Side-chain edits at the interface between an antibody Fv and a phosphotransferase IIA component

The starting design was an antibody Fv of 226 residues that lay across a helical face of its target, the cellobiose-specific phosphotransferase enzyme IIA component from Clostridia. All structures and binding effects described here were computed, and none was tested by experiment.

Target sequence: MDLERDILNLITYSGEATSLSIEAIEYARNGEFAKAEDCFKEADEKLIMAHKVQTSLMHREAAGESFSMSILLVHAQDHLMNSITTNTLAKEFVKVFSELESLKKKGEA

Starting design: VH: QITLKESGPTLVKPTQTLTLTCTFSGFSRSFRYVLVSWIRQPPGKALEWLALIEEDIVLGNNPSLKSRLTVTKDTSKNQVVLTMTNMDPVDTATYYCARIASFGKFDYWGQGTLVTVSS VL: DIQMTQSPSSLSTSVGDRVTITCRASQGDSEGLAWYQQKPGKAPKLLIYEASTLQSGVASRFSGSGSGTDFTFTISSLQPEDVATYFCQQSGTISFTFGQGTKLEIK

Predicted starting complex, target first:
């Protein structure tokens, strides 16, 4: 019961964070950097929530609770790790687009 | 400005197979990670959850309907397809697709399509 | 499956009144409960999730409370636009289930 809900929350928080991180890149590509930052703010909140679920599972296992391992639980872990990596790279892409925008403005001056 | 829209037949004869398509629009990024459910509502009755899908993996099905349901997802088309075999008049309902988010909330819904099963 | 039982099945009251609707789960020990508003011919609209958290963009007159098996939905001061059917949804498991609804009318 609780494990199914934890799995669902890991998948959904991670998926939402990934989607927001990708959206931030698209906003930055279009010069909408304030909207990109809003996306990262929300993505960071989702990743904090996902990390809390993961940390809770790890603490319970370390304390001796036995979990039924499943492919679905592993799938949820993969989503979490992928979302962290995507968020990190998306933030770097936004920095690149910010520098490109600055260079374009200097060229127009 | 995510929107969902159900499409398919509105009239089906008993024993036939129903196929409904849910199309997402206003969604500019990875549809792969969007979790989608099919939910139906018989006239004047409670909502009944049917299935939950991510990517091409069905995460759960309504146990009483599992043998009749197939759900697939096409991320290139932003579509989820429900197939339900051996339709019966008791399956008459409005069929919705919905996005599910954290805490199991359904935060975006299609407008629904009424499917009538009669001879 | 977790069965959801709502009470009352219908309610008729006046603008400005406080409205209370209850939902009982047949089992469970979580806060995984959502409340929806559904107007005739329309899809449900999410109001509250996790028993008491207000969905973004939803009026503050709507609130929820409870845990375990007993949950309460409240409209602090009924408005004319609140005429609808309200229902709960449990999400403590992936096999989601819904209450049968409470039809709310204004006298």

Residues are numbered sequentially along each chain, with binder residues marked VH or VL. VH Arg29, Tyr33 and Leu35 covered the target helix from Ile11 to Ile22, and VH Glu54 hydrogen-bonded to target His75 and His79. In CDR-H3, VH Ser102 and Phe103 rested against target Tyr13. Nearer the target's N-terminus, VL Glu50 formed a salt bridge with Arg5, VL Ile94 made a backbone hydrogen bond to Glu4, and VL Phe96 lay against Leu8. Each new design was built from, and compared with, the best so far, called the working design.

Introduced into this binder, VL G92F was predicted to be neutral for binding. The CDR-L3 glycine had grazed target Met1 and Arg5, and the much larger phenylalanine only grazed Arg5. The edit was not kept.

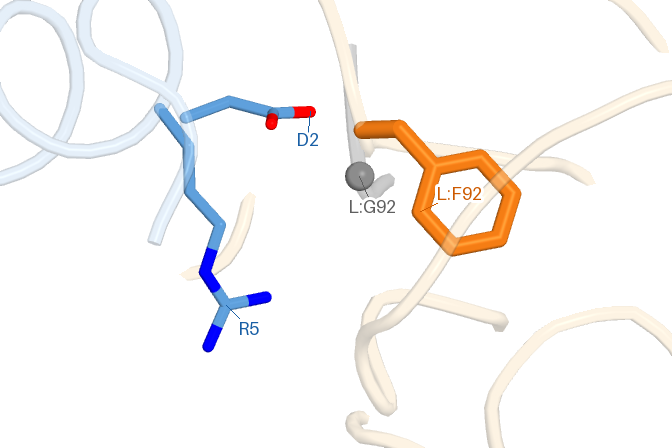
VL G92F is shown near target Asp2 and Arg5, with the old residue in gray, the new in orange and target residues in blue. Each close-up shows one of several predicted models, with close polar atoms joined by dashes; a bond that most other predictions lack is treated as absent in the text.

What VL G32A did, in the model, was leave binding about as it was. The added methyl group in CDR-L1 firmed up a marginal contact with target Arg5, but the working design stayed unchanged.

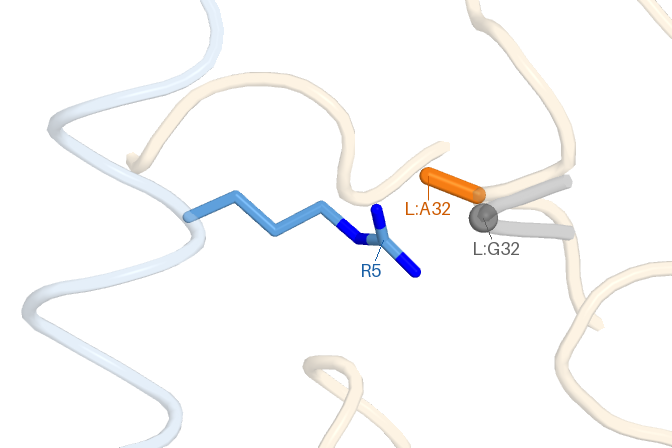
VL G32A is shown beside target Arg5.

Judged against the working design, VH I57L with VH F103L conferred no clear change in predicted binding. In CDR-H2, VH Leu57 settled against target His75, which isoleucine had scarcely reached. VH Leu103 preserved the phenylalanine's contact with target Tyr13 and its backbone hydrogen bond to Asn9. VH Ser102 shifted its hydrogen bonding from target Thr12 to Glu16, and VH Tyr33 reached target Ile22. The pair was set aside.

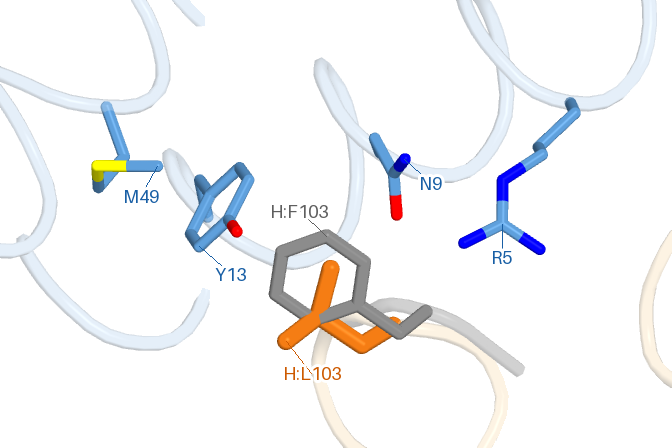
VH F103L is shown with target Arg5, Asn9, Tyr13 and Met49.

Against the working design, the VH F103G variant won on predicted affinity and replaced it. Glycine gave up the bond to target Asn9 and most of the contact with Tyr13. Its neighbor, VH Ser102, now nestled against target Thr12 and moved its backbone bond to Glu16. Farther away, VH Leu59 met target Ile11, VH Glu54 lost its packing against His75, and VL Asp29 no longer sat near the like-charged target Asp2. Removing the side chain may have let the loop, and the Fv with it, sit more comfortably.

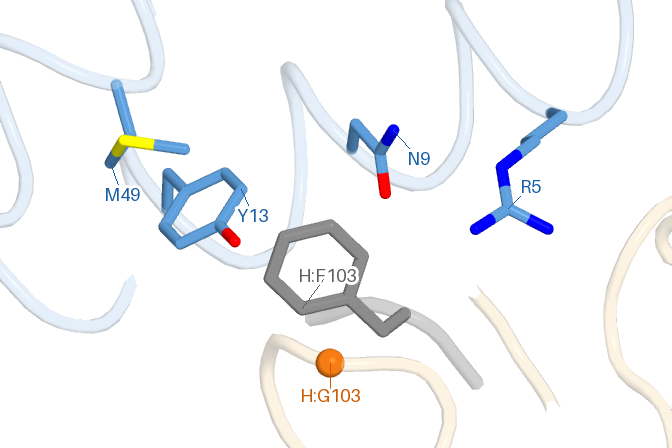
VH F103G is shown with target Arg5, Asn9, Tyr13 and Met49.

With VL G92F applied to this new background, predicted binding was enhanced, and the edit was kept. Glycine had skimmed target Asp2 and Arg5, and the ring likewise only skimmed Met1, Glu4 and Arg5. The gains lay nearby: VL Ser30 met target Arg5, and the model picked up two interactions also seen at the start, the VL Glu50 salt bridge and the VL Ile94 backbone bond. The benefit therefore seemed indirect, and dependent on glycine at VH 103.

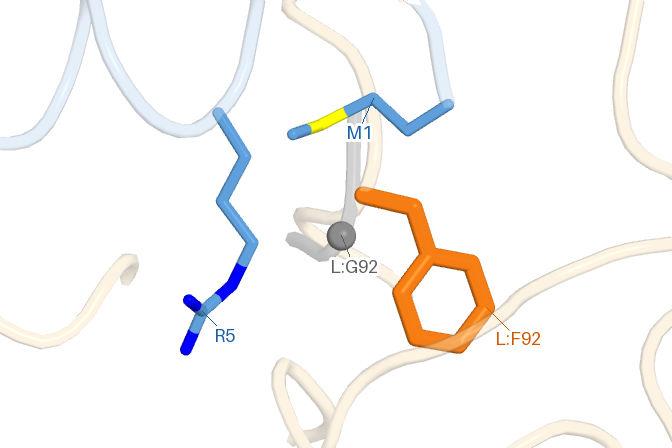
VL G92F is shown near target Met1 and Arg5.

Introduced alone, VH I57L was a neutral change for modeled binding. Moving the side chain's branch point outward again turned a faint contact with target His75 into a closer one, but the edit was not retained.

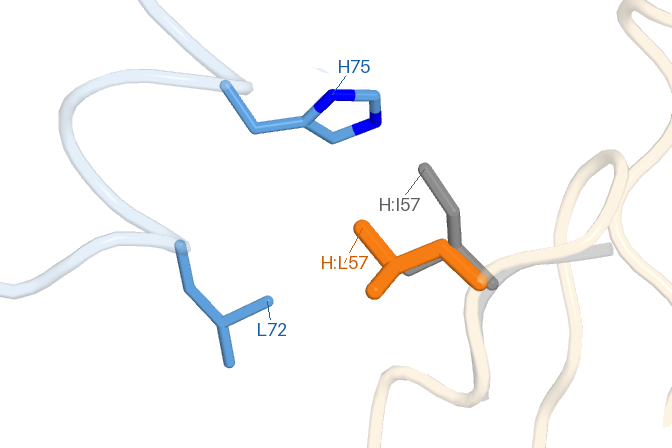
VH I57L is shown with target Leu72 and His75.

What VH S30N did, essentially, was leave predicted binding where it stood. The CDR-H1 asparagine lay against target Ser19, as serine had, and added a hydrogen bond to its backbone, while VH Ile57 closed on target His75. The new bond may merely have replaced one to water, and serine stayed.

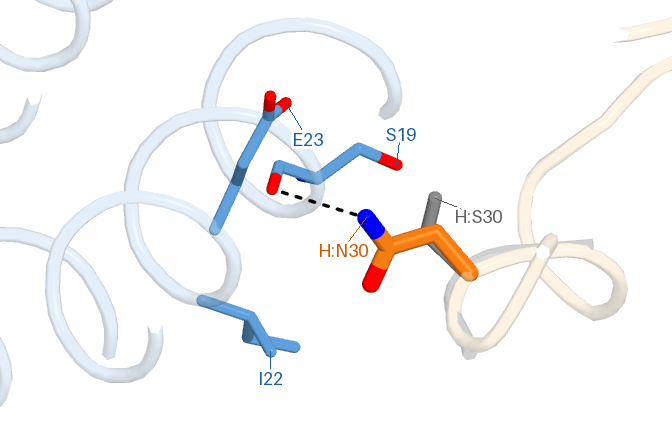
VH S30N is shown with target Ser19, Ile22 and Glu23.

Judged against the working design, VL G32W conferred diminished binding in the model and was dropped. Where glycine had hardly reached target Arg5, tryptophan pressed against both Arg5 and Asn9, but the VL Glu50 salt bridge and the VL Ile94 backbone bond disappeared. Since alanine had been tolerated earlier, the bulk of the indole probably displaced these polar contacts.

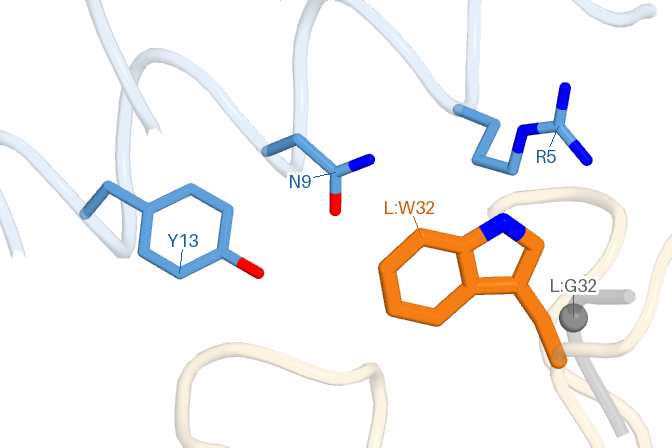
VL G32W is shown with target Arg5, Asn9 and Tyr13.

The VL I94L variant tied with the working design on computed affinity. Leucine kept both the backbone bond and the packing at target Glu4 and also reached Leu8. The two aliphatic isomers appeared interchangeable at this CDR-L3 position, and isoleucine remained.

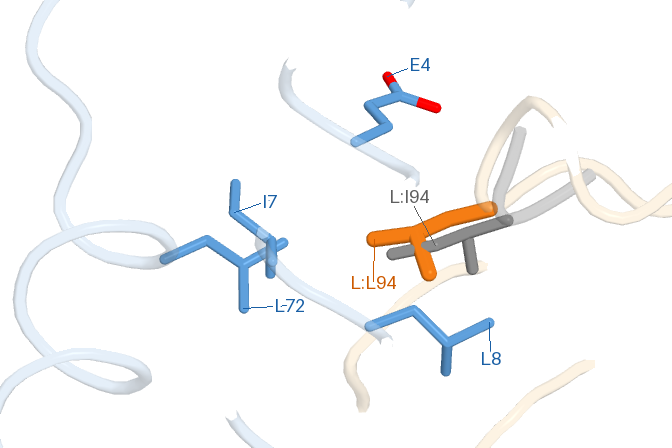
VL I94L is shown with target Glu4, Ile7, Leu8 and Leu72.

With VL I94K applied, predicted binding was sharply reduced. Lysine still lay against target Glu4 and formed a salt bridge with it, but the backbone bond was lost, as were the contacts of VL Ser30 and Glu50 with target Arg5. A positive charge so near that arginine may have unsettled more than the new ion pair could repay. The edit was discarded.

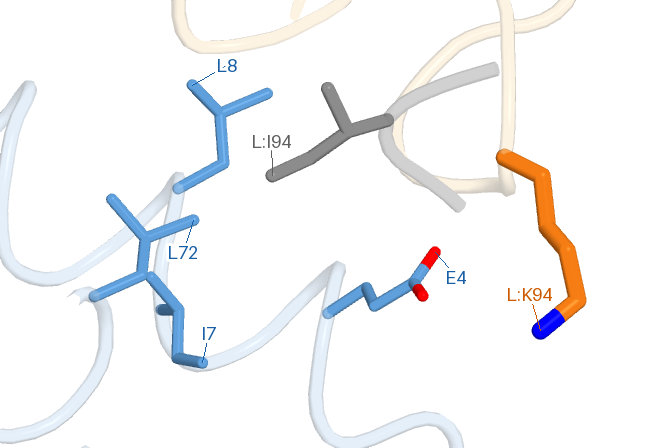
VL I94K is shown with target Glu4, Ile7, Leu8 and Leu72.

Introduced into CDR-H1, VH R29K was computed to be neutral for binding. The arginine had leaned on target Glu26 while close to the like-charged target Arg29. Lysine formed a salt bridge with Glu26 instead, and VH Leu59 reached target Leu72. These apparently favorable contacts did not explain the lack of gain, and the edit was not adopted.

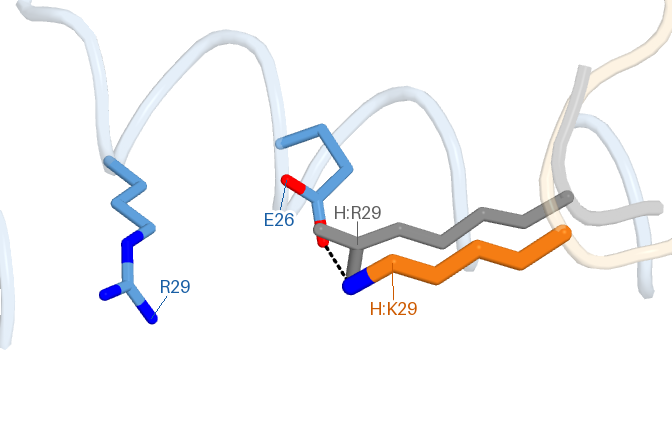
VH R29K is shown with target Glu26 and Arg29.

What VH I57L and VH I100F did together was boost predicted binding, and both entered the working design. Leucine once more closed on target His75. In CDR-H3, isoleucine had only brushed target Leu8, whereas phenylalanine lay against both Leu8 and Thr12. Because VH I57L alone had been neutral in the same background, the gain probably came from the ring covering this largely nonpolar patch, although a joint effect could not be excluded.

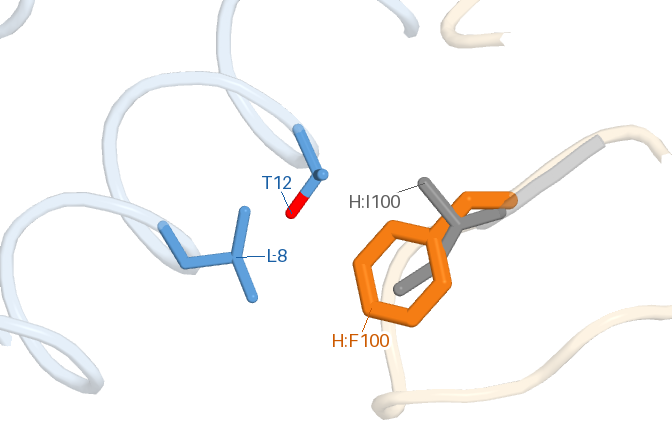
VH I100F is shown with target Leu8 and Thr12.

Judged against this working design, VH E54L with VL I94N conferred weaker predicted binding, and neither was kept. In CDR-H2, VH Leu54 touched target Ile11 and His79 but could not make the glutamate's hydrogen bonds to the two histidines. VL Asn94 stayed against target Leu8, exchanging the isoleucine's backbone bond and packing at Glu4 for a hydrogen bond to that residue's backbone. VH Leu52 and VL Phe92 gained contacts, while VH Leu35, VH Ser102 and VL Ser30 lost some. Losing the histidine bonds was a plausible cause, but the two edits could not be separated.

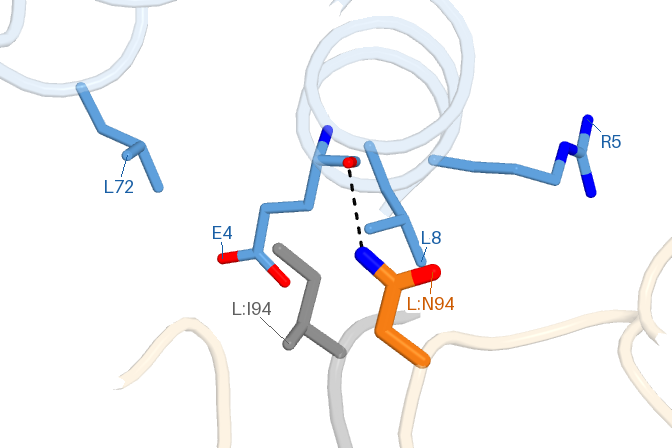
VL I94N is shown with target Glu4, Arg5, Leu8 and Leu72.

Against the working design, the VH G103I variant lost heavily on predicted affinity and was rejected. Glycine had only grazed target Tyr13. Isoleucine restored the backbone bond to Asn9, but VH Ser102 lost its packing against target Thr12 and its hydrogen bond to Lys46. Phenylalanine and leucine had made the same Asn9 bond, suggesting that bulky residues here held the loop in a position less suited to the serine.

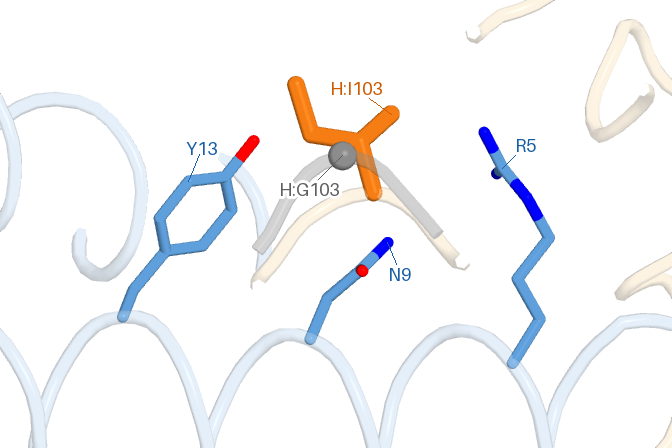
VH G103I is shown with target Arg5, Asn9 and Tyr13.

With VL S30Y and VL F96L applied, modeled binding was roughly maintained. Tyrosine found no stable partner in place of the serine's contact with target Arg5, and the smaller leucine drew back from Leu8. A new backbone bond from VL Glu31 to target Arg5, and contact between VH Glu54 and target Ile11, may have compensated. Neither edit was carried forward.

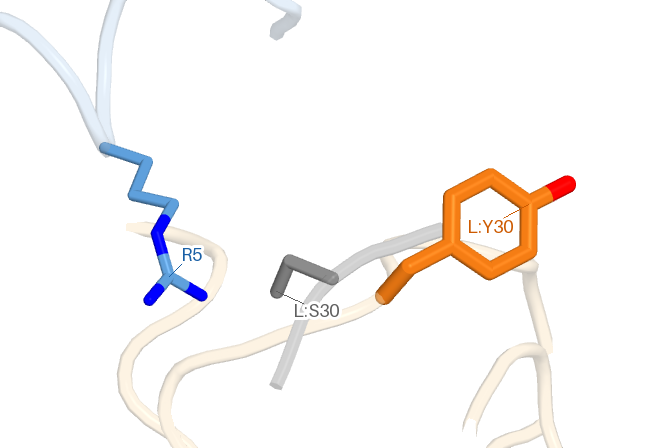
VL S30Y is shown near target Arg5.

The best design thus carried VH I57L, I100F and F103G together with VL G92F. It was predicted to bind far better than the starting design, and its interface was modeled with confidence.

Final design: VH: QITLKESGPTLVKPTQTLTLTCTFSGFSRSFRYVLVSWIRQPPGKALEWLALIEEDLVLGNNPSLKSRLTVTKDTSKNQVVLTMTNMDPVDTATYYCARFASGGKFDYWGQGTLVTVSS VL: DIQMTQSPSSLSTSVGDRVTITCRASQGDSEGLAWYQQKPGKAPKLLIYEASTLQSGVASRFSGSGSGTDFTFTISSLQPEDVATYFCQQSFTISFTFGQGTKLEIK

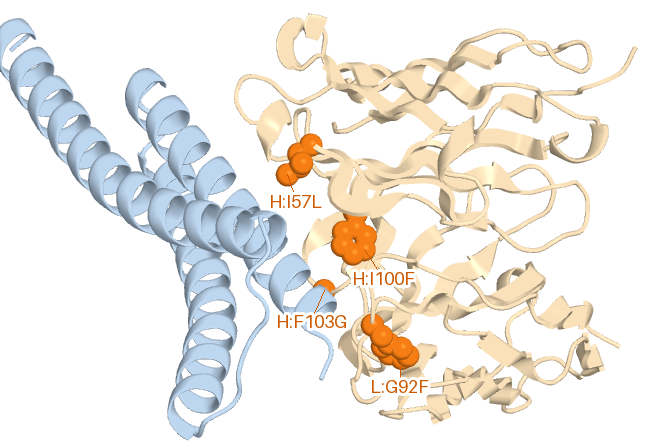
The final complex is shown with the target in pale blue, the binder in pale orange and the side chains that differ from the start as orange spheres.

Overall, the predictions favored nonpolar cover over target Leu8, Ile11 and Thr12, supplied by an aromatic ring at VH 100, leucines at VH 35 and 59, and an aliphatic residue at VL 94. Polar contacts bordered this patch: VH Glu54 with target His75 and His79, VH Ser102 with Glu16 and Lys46, VL Glu50 with Arg5, and the VL 94 backbone with Glu4. Glycine was preferred at VH 103 and, once it was present, phenylalanine at VL 92, while VH 29, 30 and 57 tolerated conservative exchanges. The models disfavored bulk at VH 103 or VL 32, lysine at VL 94, and the pairing of leucine at VH 54 with asparagine at VL 94. In each of those cases, a new local contact came at the expense of others around it.